The target is large ribosomal subunit protein uL24 from Escherichia coli.

Target sequence: AAKIRRDDEVIVLTGKDKGKRGKVKNVLSSGKVIVEGINLVKKHQKPVPALNQPGGIVEKEAAIQVSNVAIFNAATGKADRVGFRFEDGKKVRFFKSNSETIK

Starting minibinder sequence: QNPPLSVKNMRIFLEEYRSDEEFPPENQLVEAMEYLEEYMKGERYSKKRIDEFISIINEIFPDVSDDDKAEFIEMLRRHEQ

All structures, and all effects of replacements on binding, were computed rather than measured.

## Mutant 1: E16K

Binder E16, in helix 1, lay against target K46 and V48 and hydrogen-bonded to the K46 backbone. With E16K, the modelled interface deteriorated. The mutant could not be placed reliably on the target, leaving the cause unclear.

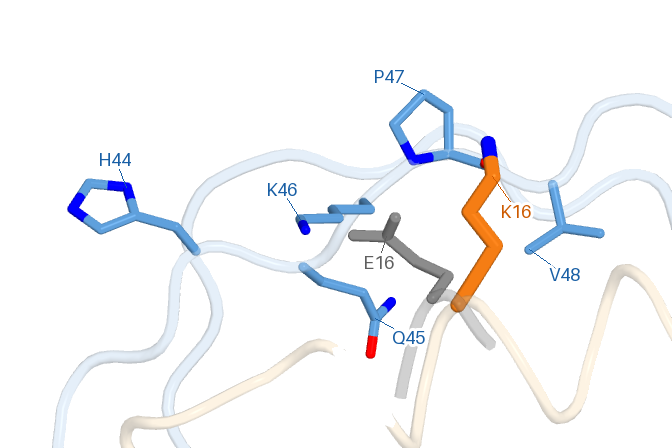
E16K near target K46 and V48, with the old side chain gray, the new one orange and target residues blue. Dashes in these pictures mark polar contacts in a single prediction; the text goes by what most predictions agree on, which may be fewer bonds.

## Mutant 2: Y17S, D68N, E71R

Binder Y17 hydrogen-bonded to target Q53, D68 engaged target L28 and S29, and E71 formed a salt bridge with target R6 and a hydrogen bond with N26. Replacing all three gave a binder expected to be weaker, with no dependable pose. Arginine might have repelled R6, but no replacement was isolated.

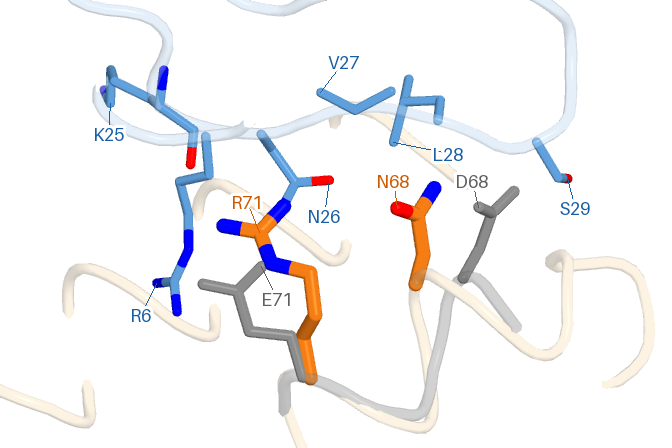
D68N and E71R laid onto the earlier pose, near target R6, N26 and S29.

## Mutant 3: F13L

In helix 1, binder F13 rested against target L51. The modelled interface deteriorated with F13L, and the binder's placement became uncertain. The smaller side chain may have covered L51 less well in this background.

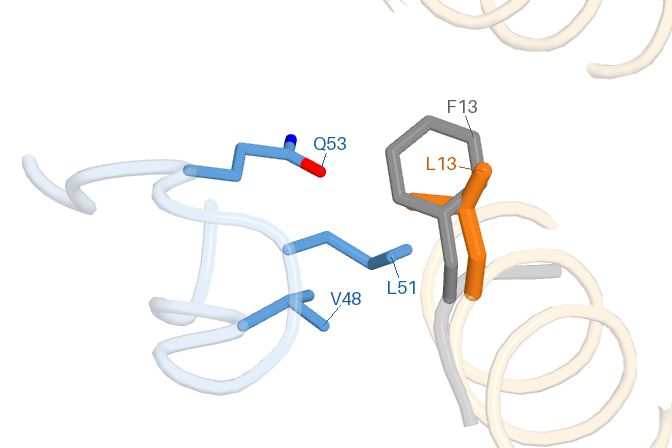
F13L beside target V48, L51 and Q53.

## Mutant 4: E34W

Binder E34, in helix 2, formed a salt bridge with target K25. E34W improved the modelled interface and was kept. Tryptophan lay across target K23, V24 and K25, perhaps burying more of that strand. Elsewhere the binder gained packing but lost polar contacts, so the benefit may not have been purely local.

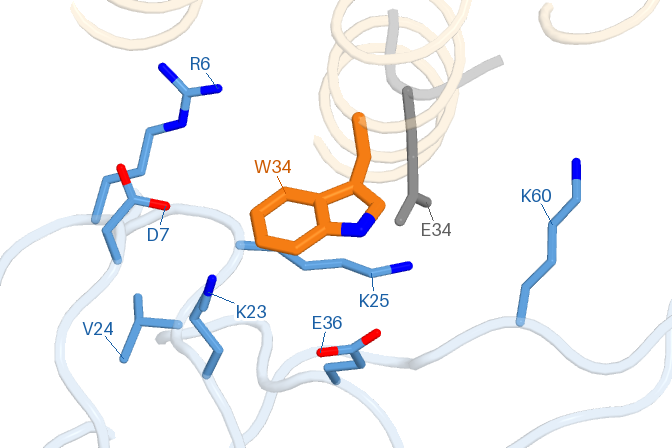
E34W beside target K23, V24 and K25.

## Mutant 5: F13L, N27Q, Y35F

Binder F13 now touched target V48 and L51. N27 met target I34 and hydrogen-bonded to the E61 and A63 backbones, while Y35 touched target L51 and Q53 and bonded to the L51 backbone. The triple mutant was expected to be a stronger binder and became the best design so far.

L13 still reached L51, Q27 preserved both backbone bonds, and F35 kept its packing without the hydrogen bond. Binder E31 also regained a salt bridge with target K60. No single replacement can be credited, although F13L, unfavorable earlier, was acceptable in this company.

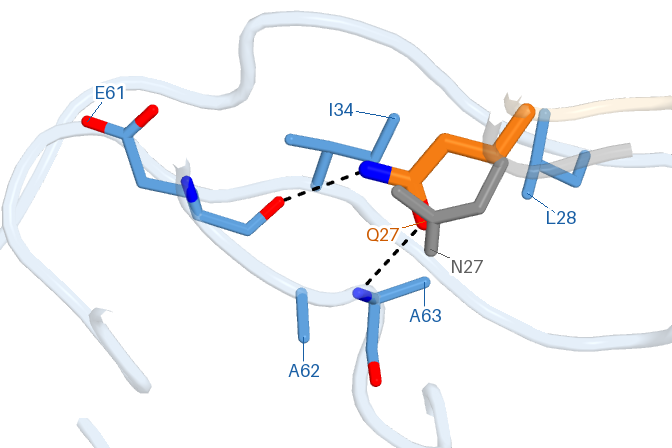
N27Q beside target I34, E61 and A63.

## Mutant 6: V30I

Binder V30, in helix 2, sat against target N26. Adding a methyl group through V30I made the modelled interface deteriorate. Isoleucine touched target L28 as well as N26, so the contacts alone did not explain the loss.

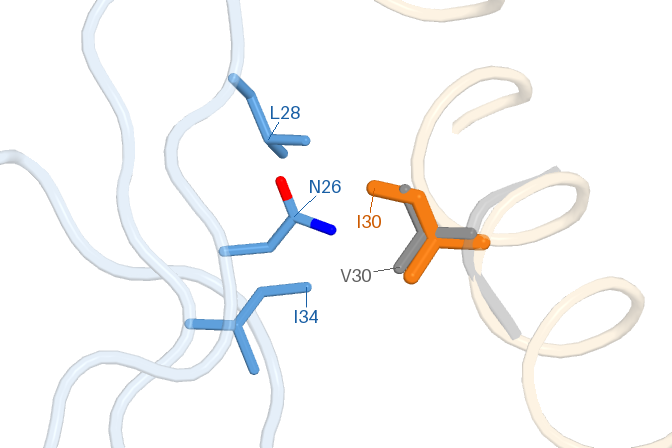
V30I among target N26, L28 and I34.

## Mutant 7: Q27L

From helix 2, binder Q27 touched target I34 and hydrogen-bonded to the backbone at E61 and A63. The Q27L mutant was expected to be a much weaker binder, and no reliable pose emerged. Unlike asparagine and glutamine, leucine has no amide, and it probably left those backbone groups without partners.

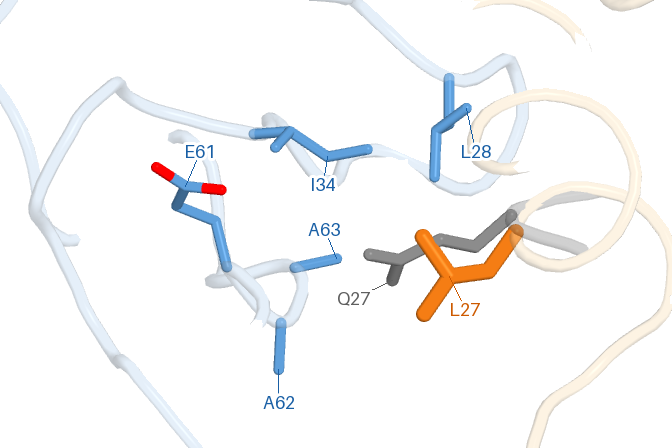
Q27L near target I34, E61 and A63.

## Mutant 8: E16K

In the best design so far, binder E16 still touched target K46 and V48 but lacked its original hydrogen bond. E16K improved the modelled interface and was carried forward. Lysine kept the packing and hydrogen-bonded to the K46 backbone and target Q53. Since the same replacement had hurt the starting design, the intervening changes probably allowed it to fit.

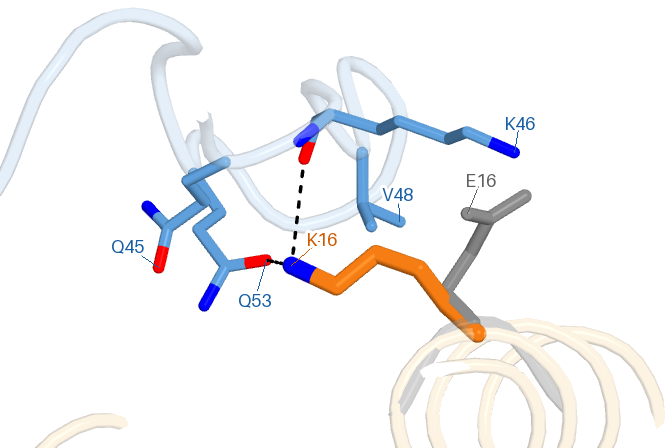
E16K beside target K46, V48 and Q53.

## Mutant 9: E15K

Binder E15, in helix 1, had no lasting contact with the target. E15K left the modelled interface essentially unchanged and was not kept. Lysine found no partner either, which probably explains why reversing the charge mattered so little.

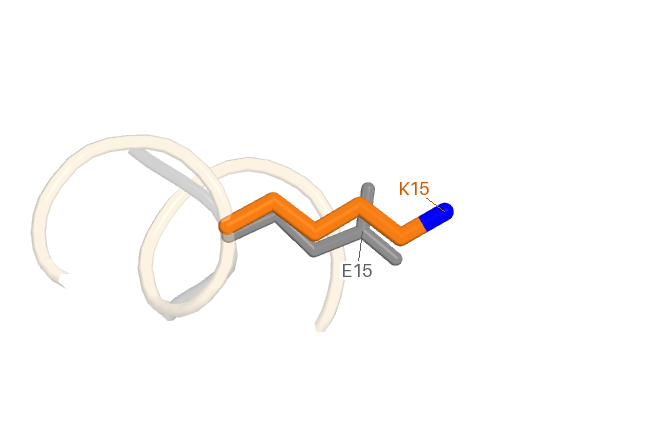
E15K, with no target residue close enough to draw.

## Mutant 10: Y17F

Binder Y17, in helix 1, hydrogen-bonded to target Q53. Removing its hydroxyl through Y17F gave a binder expected to be weaker. Phenylalanine only grazed Q53, and binder L5 lost contact with target L51, suggesting that the hydroxyl helped hold this target loop against the binder.

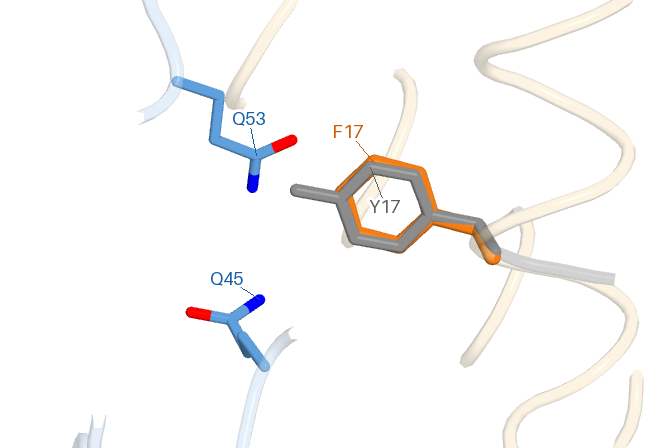
Y17F near target Q45 and Q53.

## Mutant 11: V30L, F35L, Y39W

Along binder helix 2, V30 touched target N26, F35 touched target L51 and Q53, and Y39 also met L51. With all three replaced, the modelled interface deteriorated sharply and the pose became unreliable. All the new side chains were hydrophobic, so shape was a plausible problem, though the responsible position is unknown.

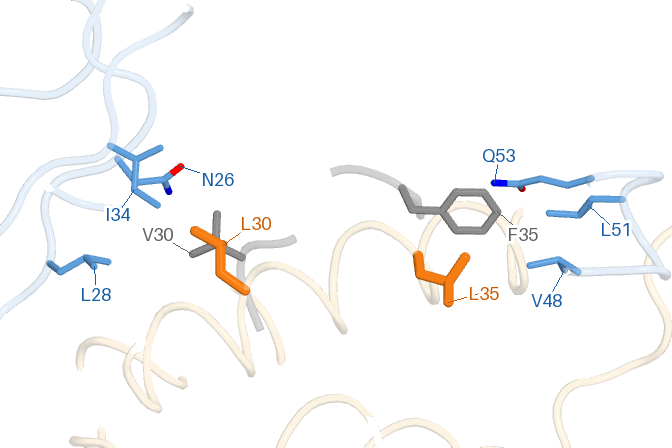
V30L and F35L near target N26, L51 and Q53.

## Mutant 12: L5W

Binder L5, in the loop before helix 1, leaned on target L51. L5W was expected to make a far weaker binder. Tryptophan still touched L51, and binder I12 joined it, but Y39 lost that contact. Hydrogen bonds from binder N2 to target N52 and from binder K16 to target K46 also disappeared. The bulky ring may have displaced its neighbors.

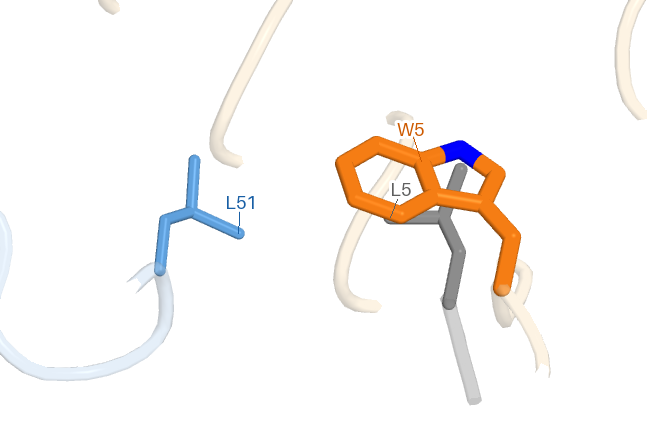
L5W beside target L51.

## Mutant 13: E22M, E26D, E43N

Binder loop residue E22 formed a salt bridge with target K43, and E26, in helix 2, touched target L28 and hydrogen-bonded to S30. Binder E43, in another loop, had no steady partner. The modelled interface improved, and all three replacements were kept.

M22 lay against target V41 and K43, D26 preserved the glutamate's contacts, and N43 remained unengaged. Binder D20 regained packing with K43, while N2 lost its bond to target N52. Methionine plausibly suited the valine and the lysine's hydrocarbon stem, but it was not tested alone.

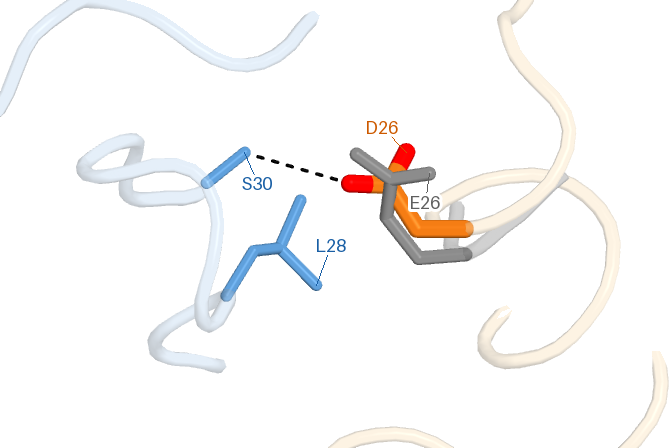
E26D beside target L28 and S30.

## Mutant 14: E21P, W34E, D67E

Binder W34 now rested on target K25, N26 and I34, whereas binder E21 (loop) and D67 (helix 4) made no persistent contact. The modelled interface held about level, and the replacements were not adopted. E34 restored the K25 salt bridge, E67 brushed target S29, and P21 stayed unengaged. The salt bridge may have offset the lost packing, so tryptophan did not appear indispensable.

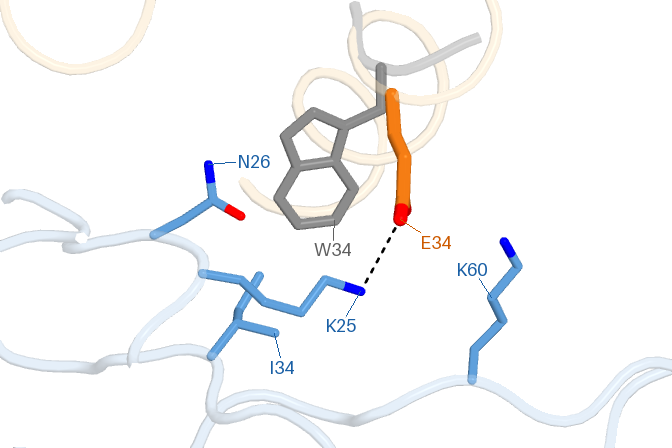
W34E near target K25, N26 and I34.

## Mutant 15: I12L, W34E, D67E

Binder I12, in helix 1, only skimmed target V48, while W34 covered target K25, N26 and I34 and D67 had no regular partner. This mutant was expected to be a much weaker binder and could not be positioned with confidence. It differed from the preceding mutant only in having I12L and lacking E21P, which casts suspicion on I12L without isolating it.

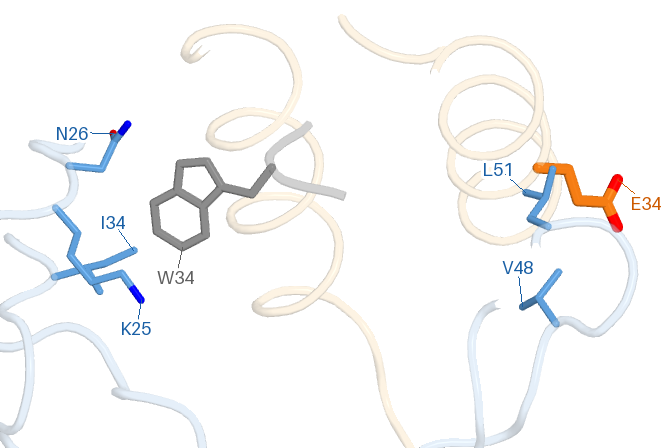
W34E laid onto the earlier pose, near target K25, N26 and I34.

## Mutant 16: D26R, M33E, Y39L

In binder helix 2, D26 engaged target L28 and S30, M33 lightly touched target N26, and Y39 met target L51. Replacing them caused the modelled interface to deteriorate severely, leaving no trustworthy pose. Losing the S30 hydrogen bond or the ring against L51 could have contributed, as could the new charge at position 33.

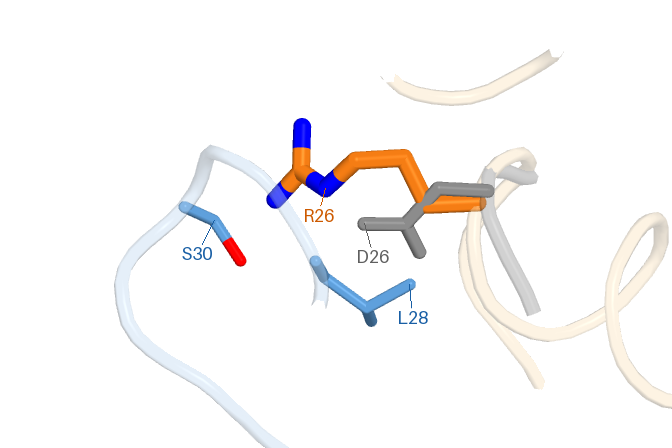
D26R near target L28 and S30.

## Mutant 17: Y17T, F23L, D68T

Binder loop residue F23 nestled among target V41, K43, K60 and A62, while Y17 and D68 hydrogen-bonded to target Q53 and S29, respectively. A far weaker binder was expected after these replacements, and its placement was unresolved. Three separate anchors were probably disturbed at once, so their shares cannot be separated.

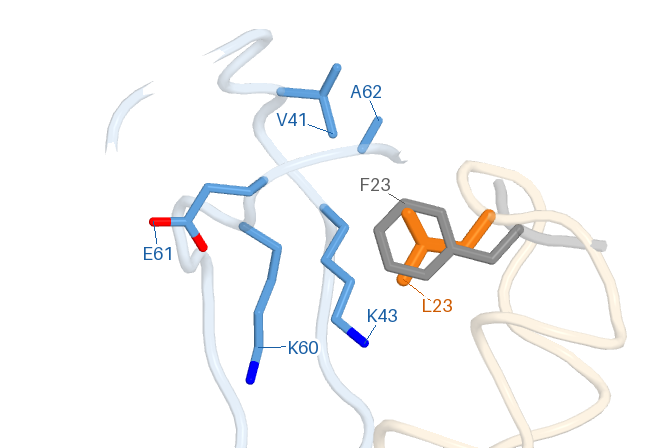
F23L among target V41, K43, K60 and A62.

## Mutant 18: E21P

Binder E21, in the loop after helix 1, had no stable target contact. With E21P alone, predicted binding stayed about the same, and the replacement was set aside. Proline made no steady contact either, and the loop apparently tolerated its rigidity.

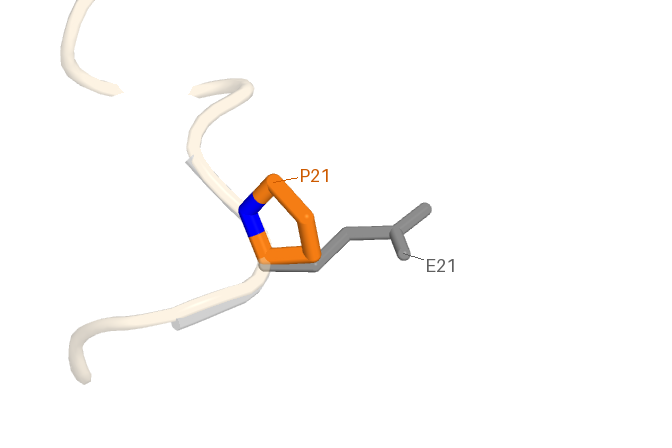
E21P, with no target residue near enough to show.

## Mutant 19: E31Q

Binder E31, in helix 2, formed a salt bridge with target K60. With E31Q, the modelled interface deteriorated greatly. Glutamine touched K60 and hydrogen-bonded to target K43. Despite some gains elsewhere, binder Q27 lost its contact with target I34 and its bond to the E61 backbone. The negative charge probably helped align this region.

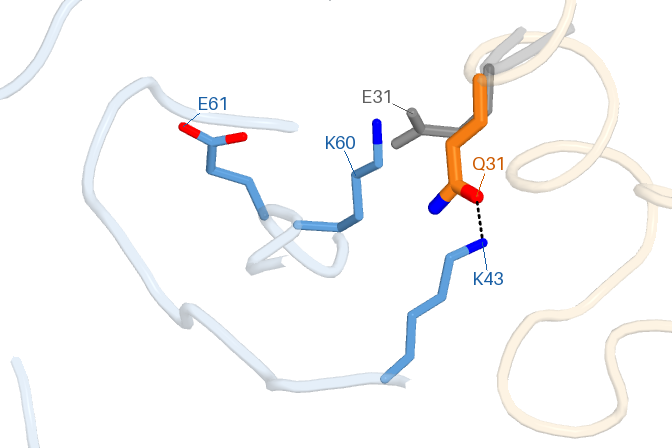
E31Q near target K43, K60 and E61.

## The final design

Mutant 13 was the best overall and was expected to be a much stronger binder than the starting design. It carried F13L, E16K, E22M, E26D, N27Q, E34W, Y35F and E43N, and its interface was predicted with confidence.

Final sequence: QNPPLSVKNMRILLEKYRSDEMFPPDQQLVEAMWFLEEYMKGNRYSKKRIDEFISIINEIFPDVSDDDKAEFIEMLRRHEQ

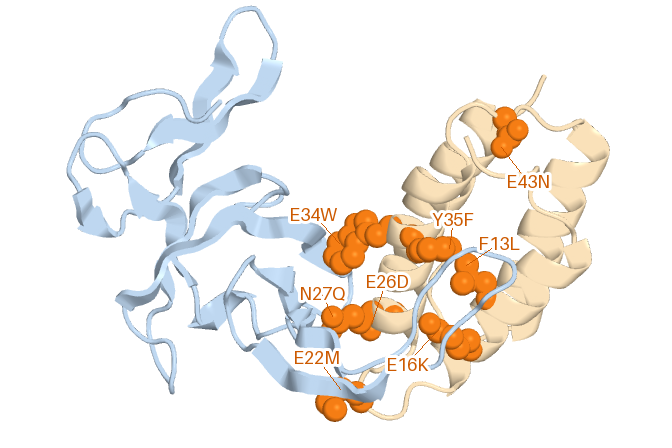
The final complex, with the target pale blue, the binder pale orange and side chains that differ from the start as orange spheres.

The predictions favored a hydrophobic cluster around target L51, built from binder L5, L13, F35 and Y39. Beside it, they favored the Y17 hydroxyl for target Q53 and, once other replacements were present, lysine at position 16. In helix 2, single replacements supported an amide at 27 for the target's E61 and A63 backbones, valine at 30, and a negative charge at 31 for target K60.

Position 34 favored tryptophan against target K25, although glutamate served in one combination. Less directly tested were binder M22 and F23 against target V41 and K43, and the acidic D20, D26, D68 and E71 facing target K43, S30, S29 and R6, respectively. Binder positions 15 and 21 tolerated the replacements tried.

The predictions argued against extra bulk at binder positions 5 and 30, and against removing the hydroxyl at 17, the amide at 27 or the charge at 31.